A nanobody against GspH, substitution by substitution

How does a small protein grip a surface made mostly of loops, where acidic, basic and greasy side chains lie side by side? Polar groups that give up their water need new partners, while hydrocarbon needs cover. That is the problem posed by this site on the type II transport protein GspH from Acinetobacter stercoris, and our binder is a 117-residue nanobody.

The target sequence, possibly one domain of the protein: MYRQEMNKIYQTIKHDIVFAKINALSQHQNIIICPSENFLICENNYWHKGMLIFVDKNMNKERDSTEKILLSSKTNLKYGTLIWKGFGNDQVLRFRSDNGLPLDSNGTFHYSAKDPDYSLNIYVSRMAQTRFEKTGK

The starting nanobody: QVQLAESGGGLVQPGGSLRLSCSASGGISKLKALGWYRQAPGKQRELVASILASDETKTNYADSVKGRFTISRDNVEKRVYLEMNNLKPEDTAVYYCNAKRSMRKYWGQGTQVTVSS

Predicted starting complex, target first:
């Protein structure tokens, strides 16, 4: 249960990073990943519920009704919490339309399980590469 | 500041219907989304339904209520509704109206819904 959720959250984040990069390039549009529970707007501190991936046409890092949702990725974590530590106070990753890269959105997802033996840091590079590190035993 | 007030809760038999209403007042022009959450005794508060402030056709529902519950809103009356049909004992909870801006979330006081024989 704990190990399955730990492995699944890494694979989900890896998939969503690749998905955003590919779509930023192929559609030539800025792509946002943000947390969401309601899957209609970005909702800070809800990474443990889900992620919303959408086209950001007006560069405001917010989803409005005219911006297309590309993917709603349910995380719905049962055994832990997930927080994003990047630049600034916002909780978004932006993938640039010109190169598909999160050049100003690199950082770390911290998955903190109720059993700390199953906690991860998930690093997201400026080149949209992911790797993880277990922070428990 | 946005203020929310729920009404329409009560006791209903299984299979019955109920309509919750939420009035919103204050600085409501900047709201992004509105919704209904519920909290049963001993459980965490969970999303029931949400609706986009700028486009009432954009809604989302918890899997447990899809096909039974309908969220809607009335911009003239500044109200959000939850039509609950085919109610089950598992729907027993305190229901909270919720409104969201970019950085701020607002909650009502809650209204009790009890589904029991």
């Amino acid at each position: 249960m704990y190990r399955q959720e730990m492995n699944k959250i890494y694979q989900t984040i890896k998939h969503d990073i690749v998905f955003a990069k590919i779509n930023a390039l192929s559609q030539h549009q800025n792509i946002i990943i943000c947390p969401s529970e309601n899957f209609l707007i970005c909702e800070n501190n809800y990474w443990h519920k889900g992620m919303l991936i959408f086209v950001d046409k007006n560069m405001n890092k917010e989803r409005d009704s005219t911006e297309k949702i590309l993917l709603s990725s349910k995380t719905n974590l049962k055994y832990g919490t997930l927080i994003w530590k990047g630049f600034g106070n916002d909780q978004v990753l932006r993938f640039r339309s010109d190169n598909g890269l999160p050049l100003d959105s690199n950082g770390t997802f911290h998955y903190s399980a109720k059993d700390p033996d199953y906690s991860l840091n998930i690093y997201v590079s400026r080149m949209a590469q992911t790797r993880f590190e277990k922070t428990g035993k | 500041q946005v203020q929310l007030a729920e009404s329409g809760g009560g006791l209903v038999q299984p299979g019955g219907s109920l309509r919750l209403s939420c009035s919103a007042s204050g600085g409501i022009s900047k709201l992004k989304a509105l919704g209904w959450y519920r909290q049963a005794p001993g459980k965490q508060r969970e999303l029931v339904a949400s609706i986009l402030a700028s486009d009432e056709t954009k809604t989302n529902y918890a899997d447990s209520v899809k096909g039974r519950f309908t969220i809607s809103r009335d911009n003239v009356e500044k109200r959000v509704y939850l039509e609950m049909n085919n109610l089950k004992p598992e729907d027993t909870a305190v229901y909270y109206c919720n409104a969201k801006r970019s950085m701020r979330k607002y909650w009502g006081q809650g209204t009790q819904v009890t589904v029991s024989s």

Numbering runs sequentially along each chain, without an antibody scheme. Every structure and every change in binding here is computed, and none is confirmed by measurement. Each variant is made from, and compared with, the best design so far, called the parent.

At the outset, the binder's Lys32, Asp63 and Lys100 form salt bridges with the target's Glu62, Lys74 and Glu43, respectively. The binder's CDR2 loop lies against target Ser65, and its framework meets the target's Glu37, Asn38 and Leu40.

1. Is the p.Lys58Glu variant an improvement over the starting design? Yes, it is predicted to bind better. In CDR2, Lys58 only grazes target Leu40, whereas glutamate forms a salt bridge with target Arg63 and rests against Ser65. Reversing the charge probably suits the nearby arginine. This variant becomes the parent.

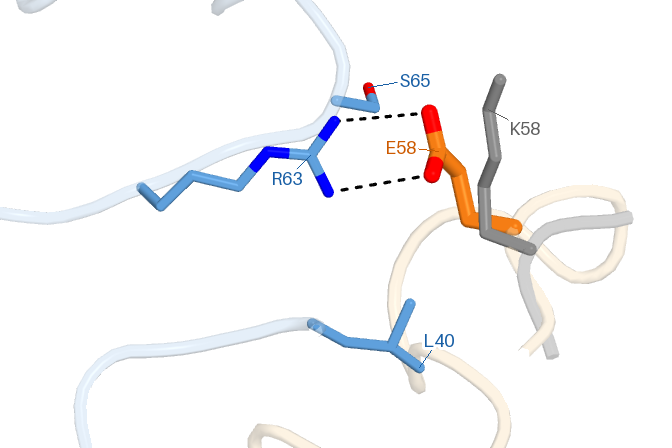
The p.Lys58Glu substitution near target Leu40, Arg63 and Ser65, with the old side chain gray, the new one orange and target residues blue. Here and below, any dashes link polar atoms that lie close in one sampled model; a bond that most other predictions lack is treated as absent in the text.

2. Is p.Met103Phe deleterious to binding? No, it is predicted to be neutral. This CDR3 methionine has no lasting contact, and phenylalanine merely brushes target Asn44. The binder's Lys32 gains contact with target Ile41, but the ring itself finds little to cover. The parent stays.

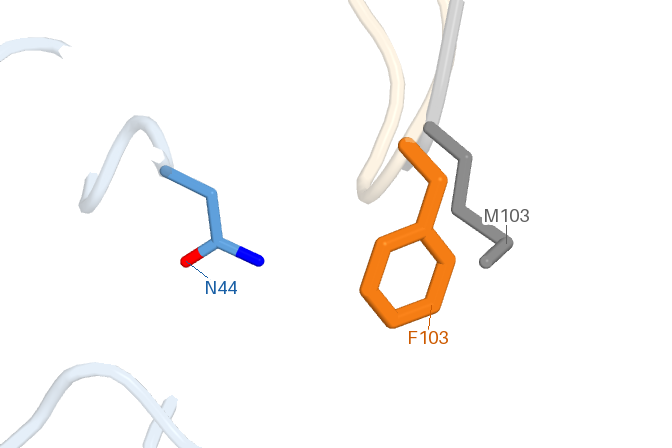
The p.Met103Phe substitution beside target Asn44.

3. What happens to affinity when p.Leu52Asp, p.Glu58Ser and p.Thr59Gly are introduced together? Predicted affinity falls steeply, and the variant is dropped. It cannot be placed reliably on the target. In the parent's CDR2, Leu52 lies against target Leu40 and Ser65, Glu58 pairs with Arg63, and Thr59 skims Leu40. Putting a charge beside leucine, removing a salt bridge and loosening the backbone could each contribute.

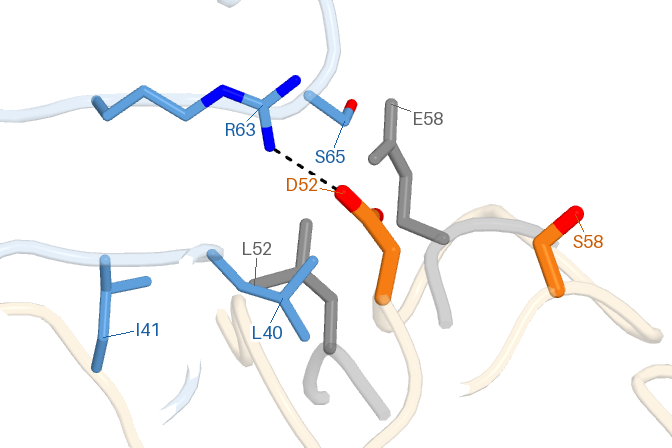
The p.Leu52Asp and p.Glu58Ser substitutions, with target Leu40, Ile41, Arg63 and Ser65.

4. Does p.Leu52Phe improve on the parent? No, the two are on par in the prediction. The ring keeps leucine's contacts with target Leu40 and Ser65 and extends to Ile41 and Asp64, while the binder's Glu58 also meets Leu40. The contacts do not explain why this broader coverage brings no gain. Leucine stays.

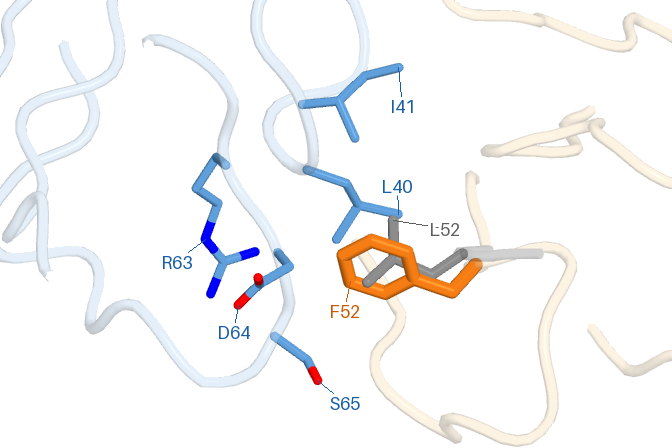
The p.Leu52Phe substitution among target Leu40, Ile41, Arg63, Asp64 and Ser65.

5. Does p.Ser29Phe harm binding? No, the computed effect is neutral. Neither side chain at this CDR1 position keeps contact with the target, so the added ring presumably has nothing to bind. The parent is unchanged.

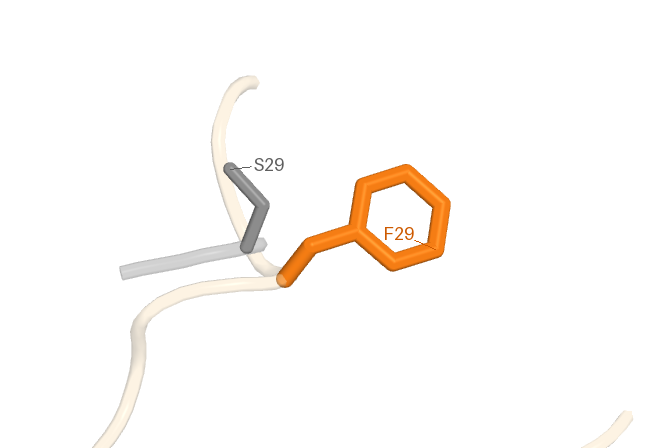
The p.Ser29Phe substitution, with no target residue near enough to draw.

6. How does affinity respond to p.Glu56Pro with p.Lys105Gln? It is predicted to rise, and both are carried forward. CDR2 position 56 makes no stable contact before or after. In CDR3, Lys105 leans on and hydrogen-bonds to target Tyr46, which glutamine scarcely reaches. Elsewhere, the binder's Lys32 gains packing against target Ile41, and its Tyr37 loses packing against target Glu37. These contacts do not account for the gain; proline may stiffen the loop, but neither substitution is tested alone.

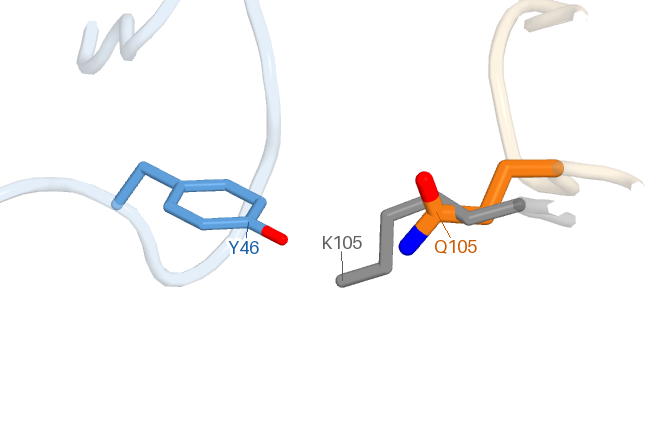
The p.Lys105Gln substitution beside target Tyr46.

7. Is p.Ile51Ser an improvement? No, modelled binding is about the same. Both side chains at this CDR2 position only graze target Leu40, suggesting that little rests on them. The binder also loses Tyr37's hydrogen bond to target Glu37 and Ser50's packing against Asn38, at no evident cost. Isoleucine stays.

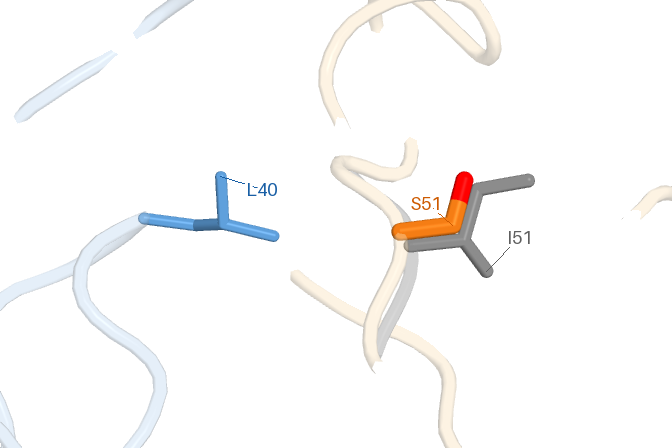
The p.Ile51Ser substitution near target Leu40.

8. Is the pair p.Leu52Ile and p.Lys100Arg deleterious? Yes, predicted binding weakens, and the parent stands. Arginine in CDR3 preserves lysine's salt bridge with target Glu43 and its contact with Ile41. At position 52, contact shifts from target Ser65 to Leu40. Other contacts rearrange: the binder's Tyr37 trades its hydrogen bond to target Glu37 for packing, while Leu47 and Ser50 lose their hold on target Glu37 and Asn38. The new shapes may seat the binder differently, though we cannot say which is responsible.

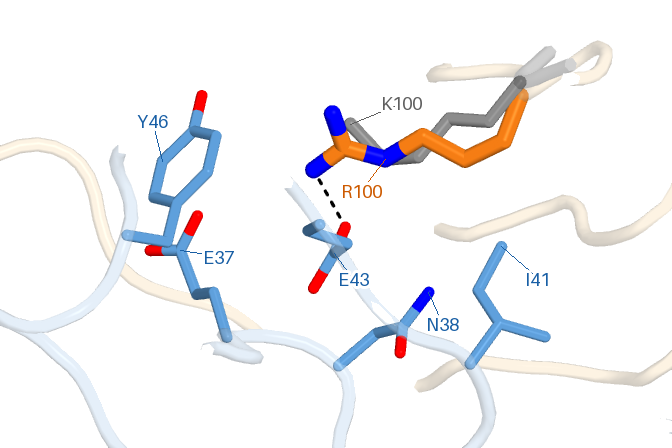
The p.Lys100Arg substitution, with target Glu37, Asn38, Ile41, Glu43 and Tyr46.

9. What do p.Lys32Ser, p.Ala33Val and p.Ser102Gly together do to affinity? It falls in the prediction, so the variant is set aside. In CDR1, valine adds target Leu40 to alanine's contact with Ile41, but Ser32 barely reaches Ile41 and lacks lysine's salt bridge with Glu62. In CDR3, glycine gives up Ser102's hydrogen bond to that same glutamate. Leaving target Glu62 without either partner plausibly outweighs any extra packing.

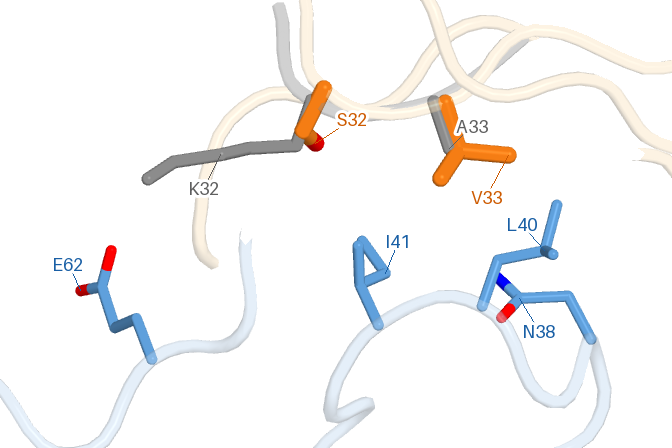
The p.Ala33Val and p.Lys32Ser substitutions, with target Asn38, Leu40, Ile41 and Glu62.

10. Is the variant with p.Ala33Val, p.Leu52Phe and p.Ser54Glu better than the parent? Yes, it is a predicted improvement and becomes the new parent. Val33 covers target Leu40 as well as Ile41. Where Leu52 meets only target Ser65, Phe52 spreads over Leu40, Ile41, Arg63, Asp64 and Ser65. In the same loop, Glu54 turns serine's glancing contact with target Ser65 into hydrogen bonds to its side chain and backbone, despite lying against the like-charged Asp64. These gains together seem to outweigh the loss of the binder's Lys32 salt bridge and its Tyr37 and Ser50 hydrogen bonds.

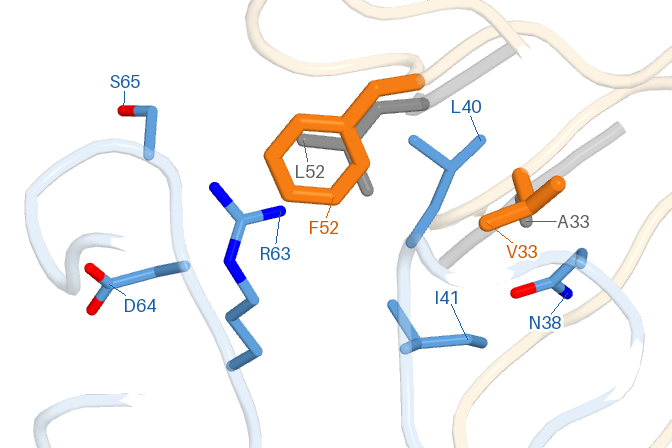
The p.Leu52Phe and p.Ala33Val substitutions, with target Leu40, Ile41, Arg63, Asp64 and Ser65.

11. Are p.Val33Glu, p.Asp55Glu and p.Ser102Thr jointly deleterious? Yes, severely so in the prediction, and none is kept. No dependable bound arrangement emerges. In the parent, Val33 covers target Leu40 and Ile41, Asp55 in CDR2 brushes Ser65, and Ser102 hydrogen-bonds to Glu62. A carboxylate pressed against hydrocarbon is the likeliest trouble, although the two milder substitutions cannot be cleared.

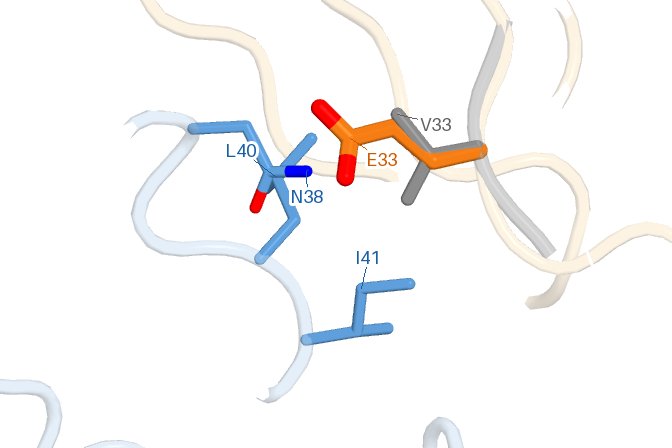
The p.Val33Glu substitution laid onto the parent's pose, near target Asn38, Leu40 and Ile41.

12. What happens to affinity with p.Leu31Ile and p.Met103Phe? Computed affinity holds steady, and so does the parent. Position 31 in CDR1 has no persistent contact either way. Met103 now rests on target Asn44, and phenylalanine exchanges that for a faint touch on Glu62, apparently a trade of little consequence.

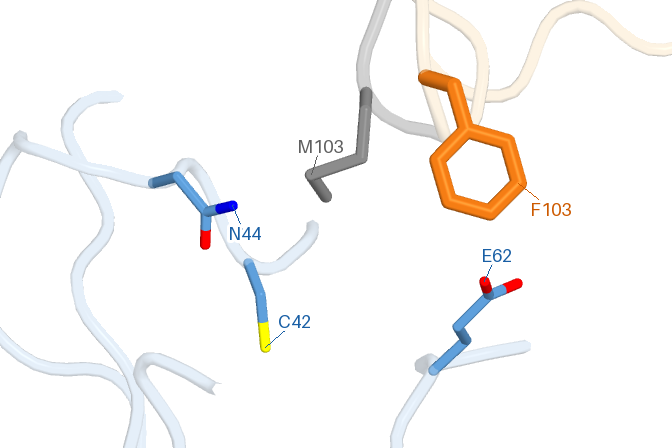
The p.Met103Phe substitution, with target Cys42, Asn44 and Glu62.

13. Does p.Met103Phe alone improve on this parent? No, it is predicted to be on par. The ring touches target Asn44 more lightly than methionine does, while the binder's framework Asn60 gains a hydrogen bond to the backbone of target Asn38. This polar edge seems indifferent to the choice between these side chains, and methionine stays.

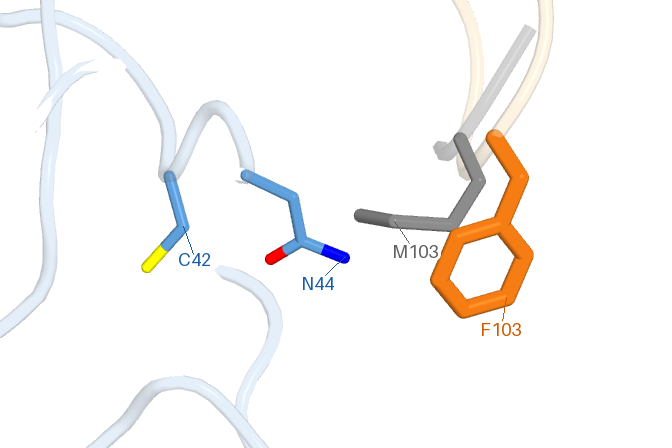
The p.Met103Phe substitution near target Cys42 and Asn44.

14. Is it deleterious to combine p.Phe52Glu, p.Ser102Val and p.Met103Ile? Yes, predicted binding is far worse, and the parent remains. Glu52 forms a salt bridge with target Arg63 and still meets Leu40 and Ser65, but gives up the ring's contacts with Ile41 and Asp64. Val102 touches target Glu62 without serine's hydrogen bond, and Ile103 leaves Asn44. The binder's Glu54 also draws away from target Asp64 and the Ser65 backbone. The new salt bridge appears too little to repay these combined losses.

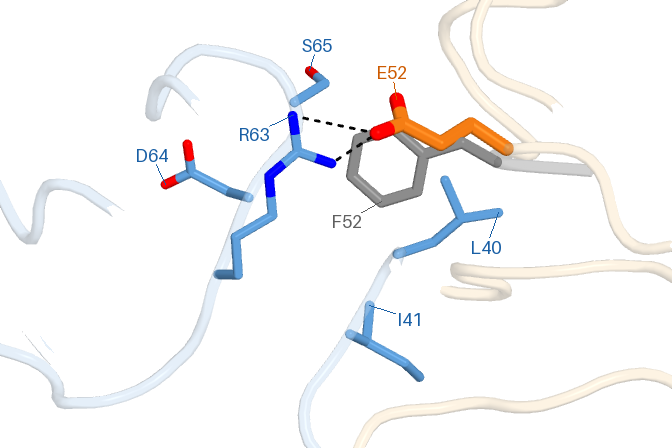
The p.Phe52Glu substitution among target Leu40, Ile41, Arg63, Asp64 and Ser65.

15. How does affinity change with p.Ser50Glu? It is predicted to fall sharply, so serine stays. Ser50 in CDR2 only lightly touches target Asn38 and Leu40, yet with glutamate there no convincing complex is found. A larger, charged side chain probably cannot be accommodated. A light contact, then, need not mean room to spare.

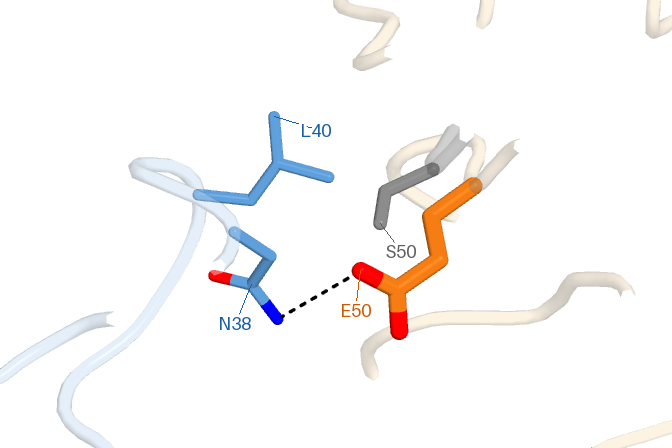
The p.Ser50Glu substitution beside target Asn38 and Leu40.

16. Is p.Phe52Leu an improvement? No, it is a step backward in predicted binding. Leucine keeps target Leu40 and Ser65 but loses Ile41, Arg63 and Asp64, and small gains by the binder's Glu54 and Asn60 do not compensate. Phenylalanine stays. Since the two are equivalent in variant 4, the ring's value seems to depend on its surroundings, perhaps Val33 or Glu54.

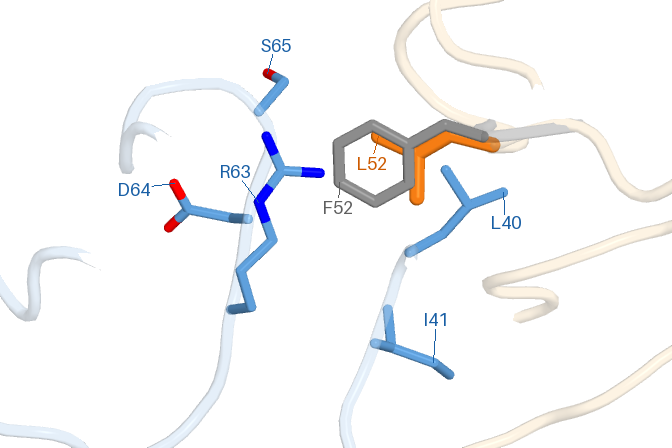
The p.Phe52Leu substitution, with target Leu40, Ile41, Arg63, Asp64 and Ser65.

17. Is p.Ser29Phe deleterious in this parent? No, it is again predicted to be neutral. Neither serine nor phenylalanine engages the target, consistent with a position outside the interface. Serine is retained.

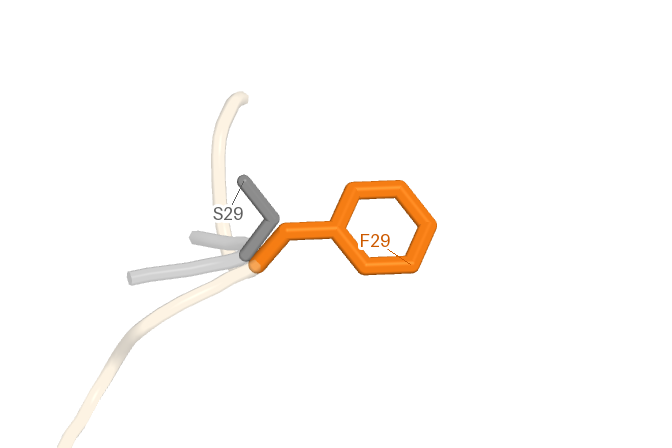
The p.Ser29Phe substitution, with no target residue within drawing range.

18. What happens to affinity when p.Lys32Leu accompanies p.Phe52Leu? Modelled affinity falls, and neither is kept. Leu32 still meets target Ile41 but cannot make lysine's hydrogen bond to the Arg63 backbone. Leu52 again covers only target Leu40 and Ser65, and the binder's Glu54 loses its packing against Asp64. Because p.Phe52Leu is unfavorable alone, the cost of p.Lys32Leu remains uncertain.

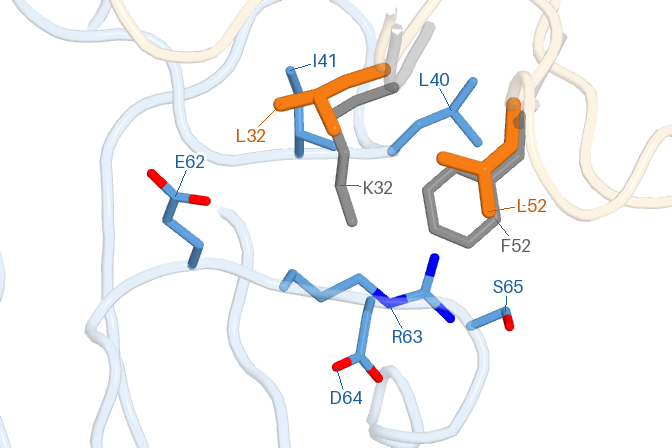
The p.Phe52Leu and p.Lys32Leu substitutions, with target Leu40, Ile41, Glu62, Arg63, Asp64 and Ser65.

The best design overall is variant 10, carrying p.Ala33Val, p.Leu52Phe, p.Ser54Glu, p.Glu56Pro, p.Lys58Glu and p.Lys105Gln. It is predicted to bind far better than the starting nanobody, although confidence in its modelled interface is only moderate.

Its sequence: QVQLAESGGGLVQPGGSLRLSCSASGGISKLKVLGWYRQAPGKQRELVASIFAEDPTETNYADSVKGRFTISRDNVEKRVYLEMNNLKPEDTAVYYCNAKRSMRQYWGQGTQVTVSS

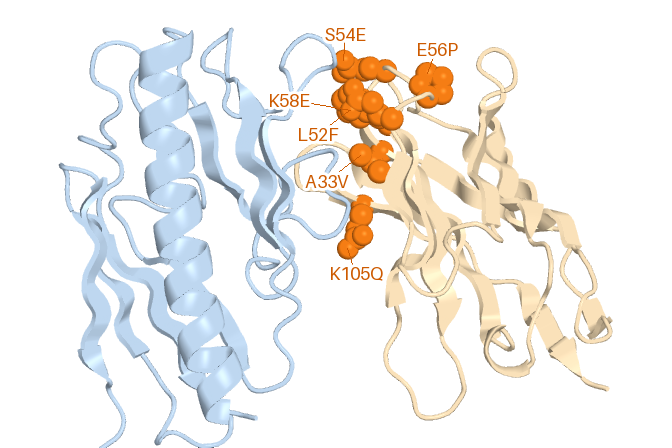
The whole final complex, with the target pale blue, the binder pale orange and side chains that differ from the start as orange spheres.

So what does this target want? The predictions favor hydrophobic cover for its Leu40 and Ile41, supplied by the binder's Val33 and, in that setting, an aromatic ring at 52. Around this patch they favor matched polar partners, most clearly glutamate at binder position 58 for target Arg63. The best design also offers Glu54 to target Ser65, Ser102 to Glu62, Lys32 to the Arg63 backbone, Lys100 to Glu43 and framework Asp63 to Lys74, though none of these is tested alone.

The predictions argue for keeping binder position 50 small and uncharged. They also caution against acids at 33 or 52 and against stripping target Glu62 of its partners, on evidence from combined substitutions. Aromatic bulk at binder positions 29 or 103, where there is little to cover, brings no predicted gain.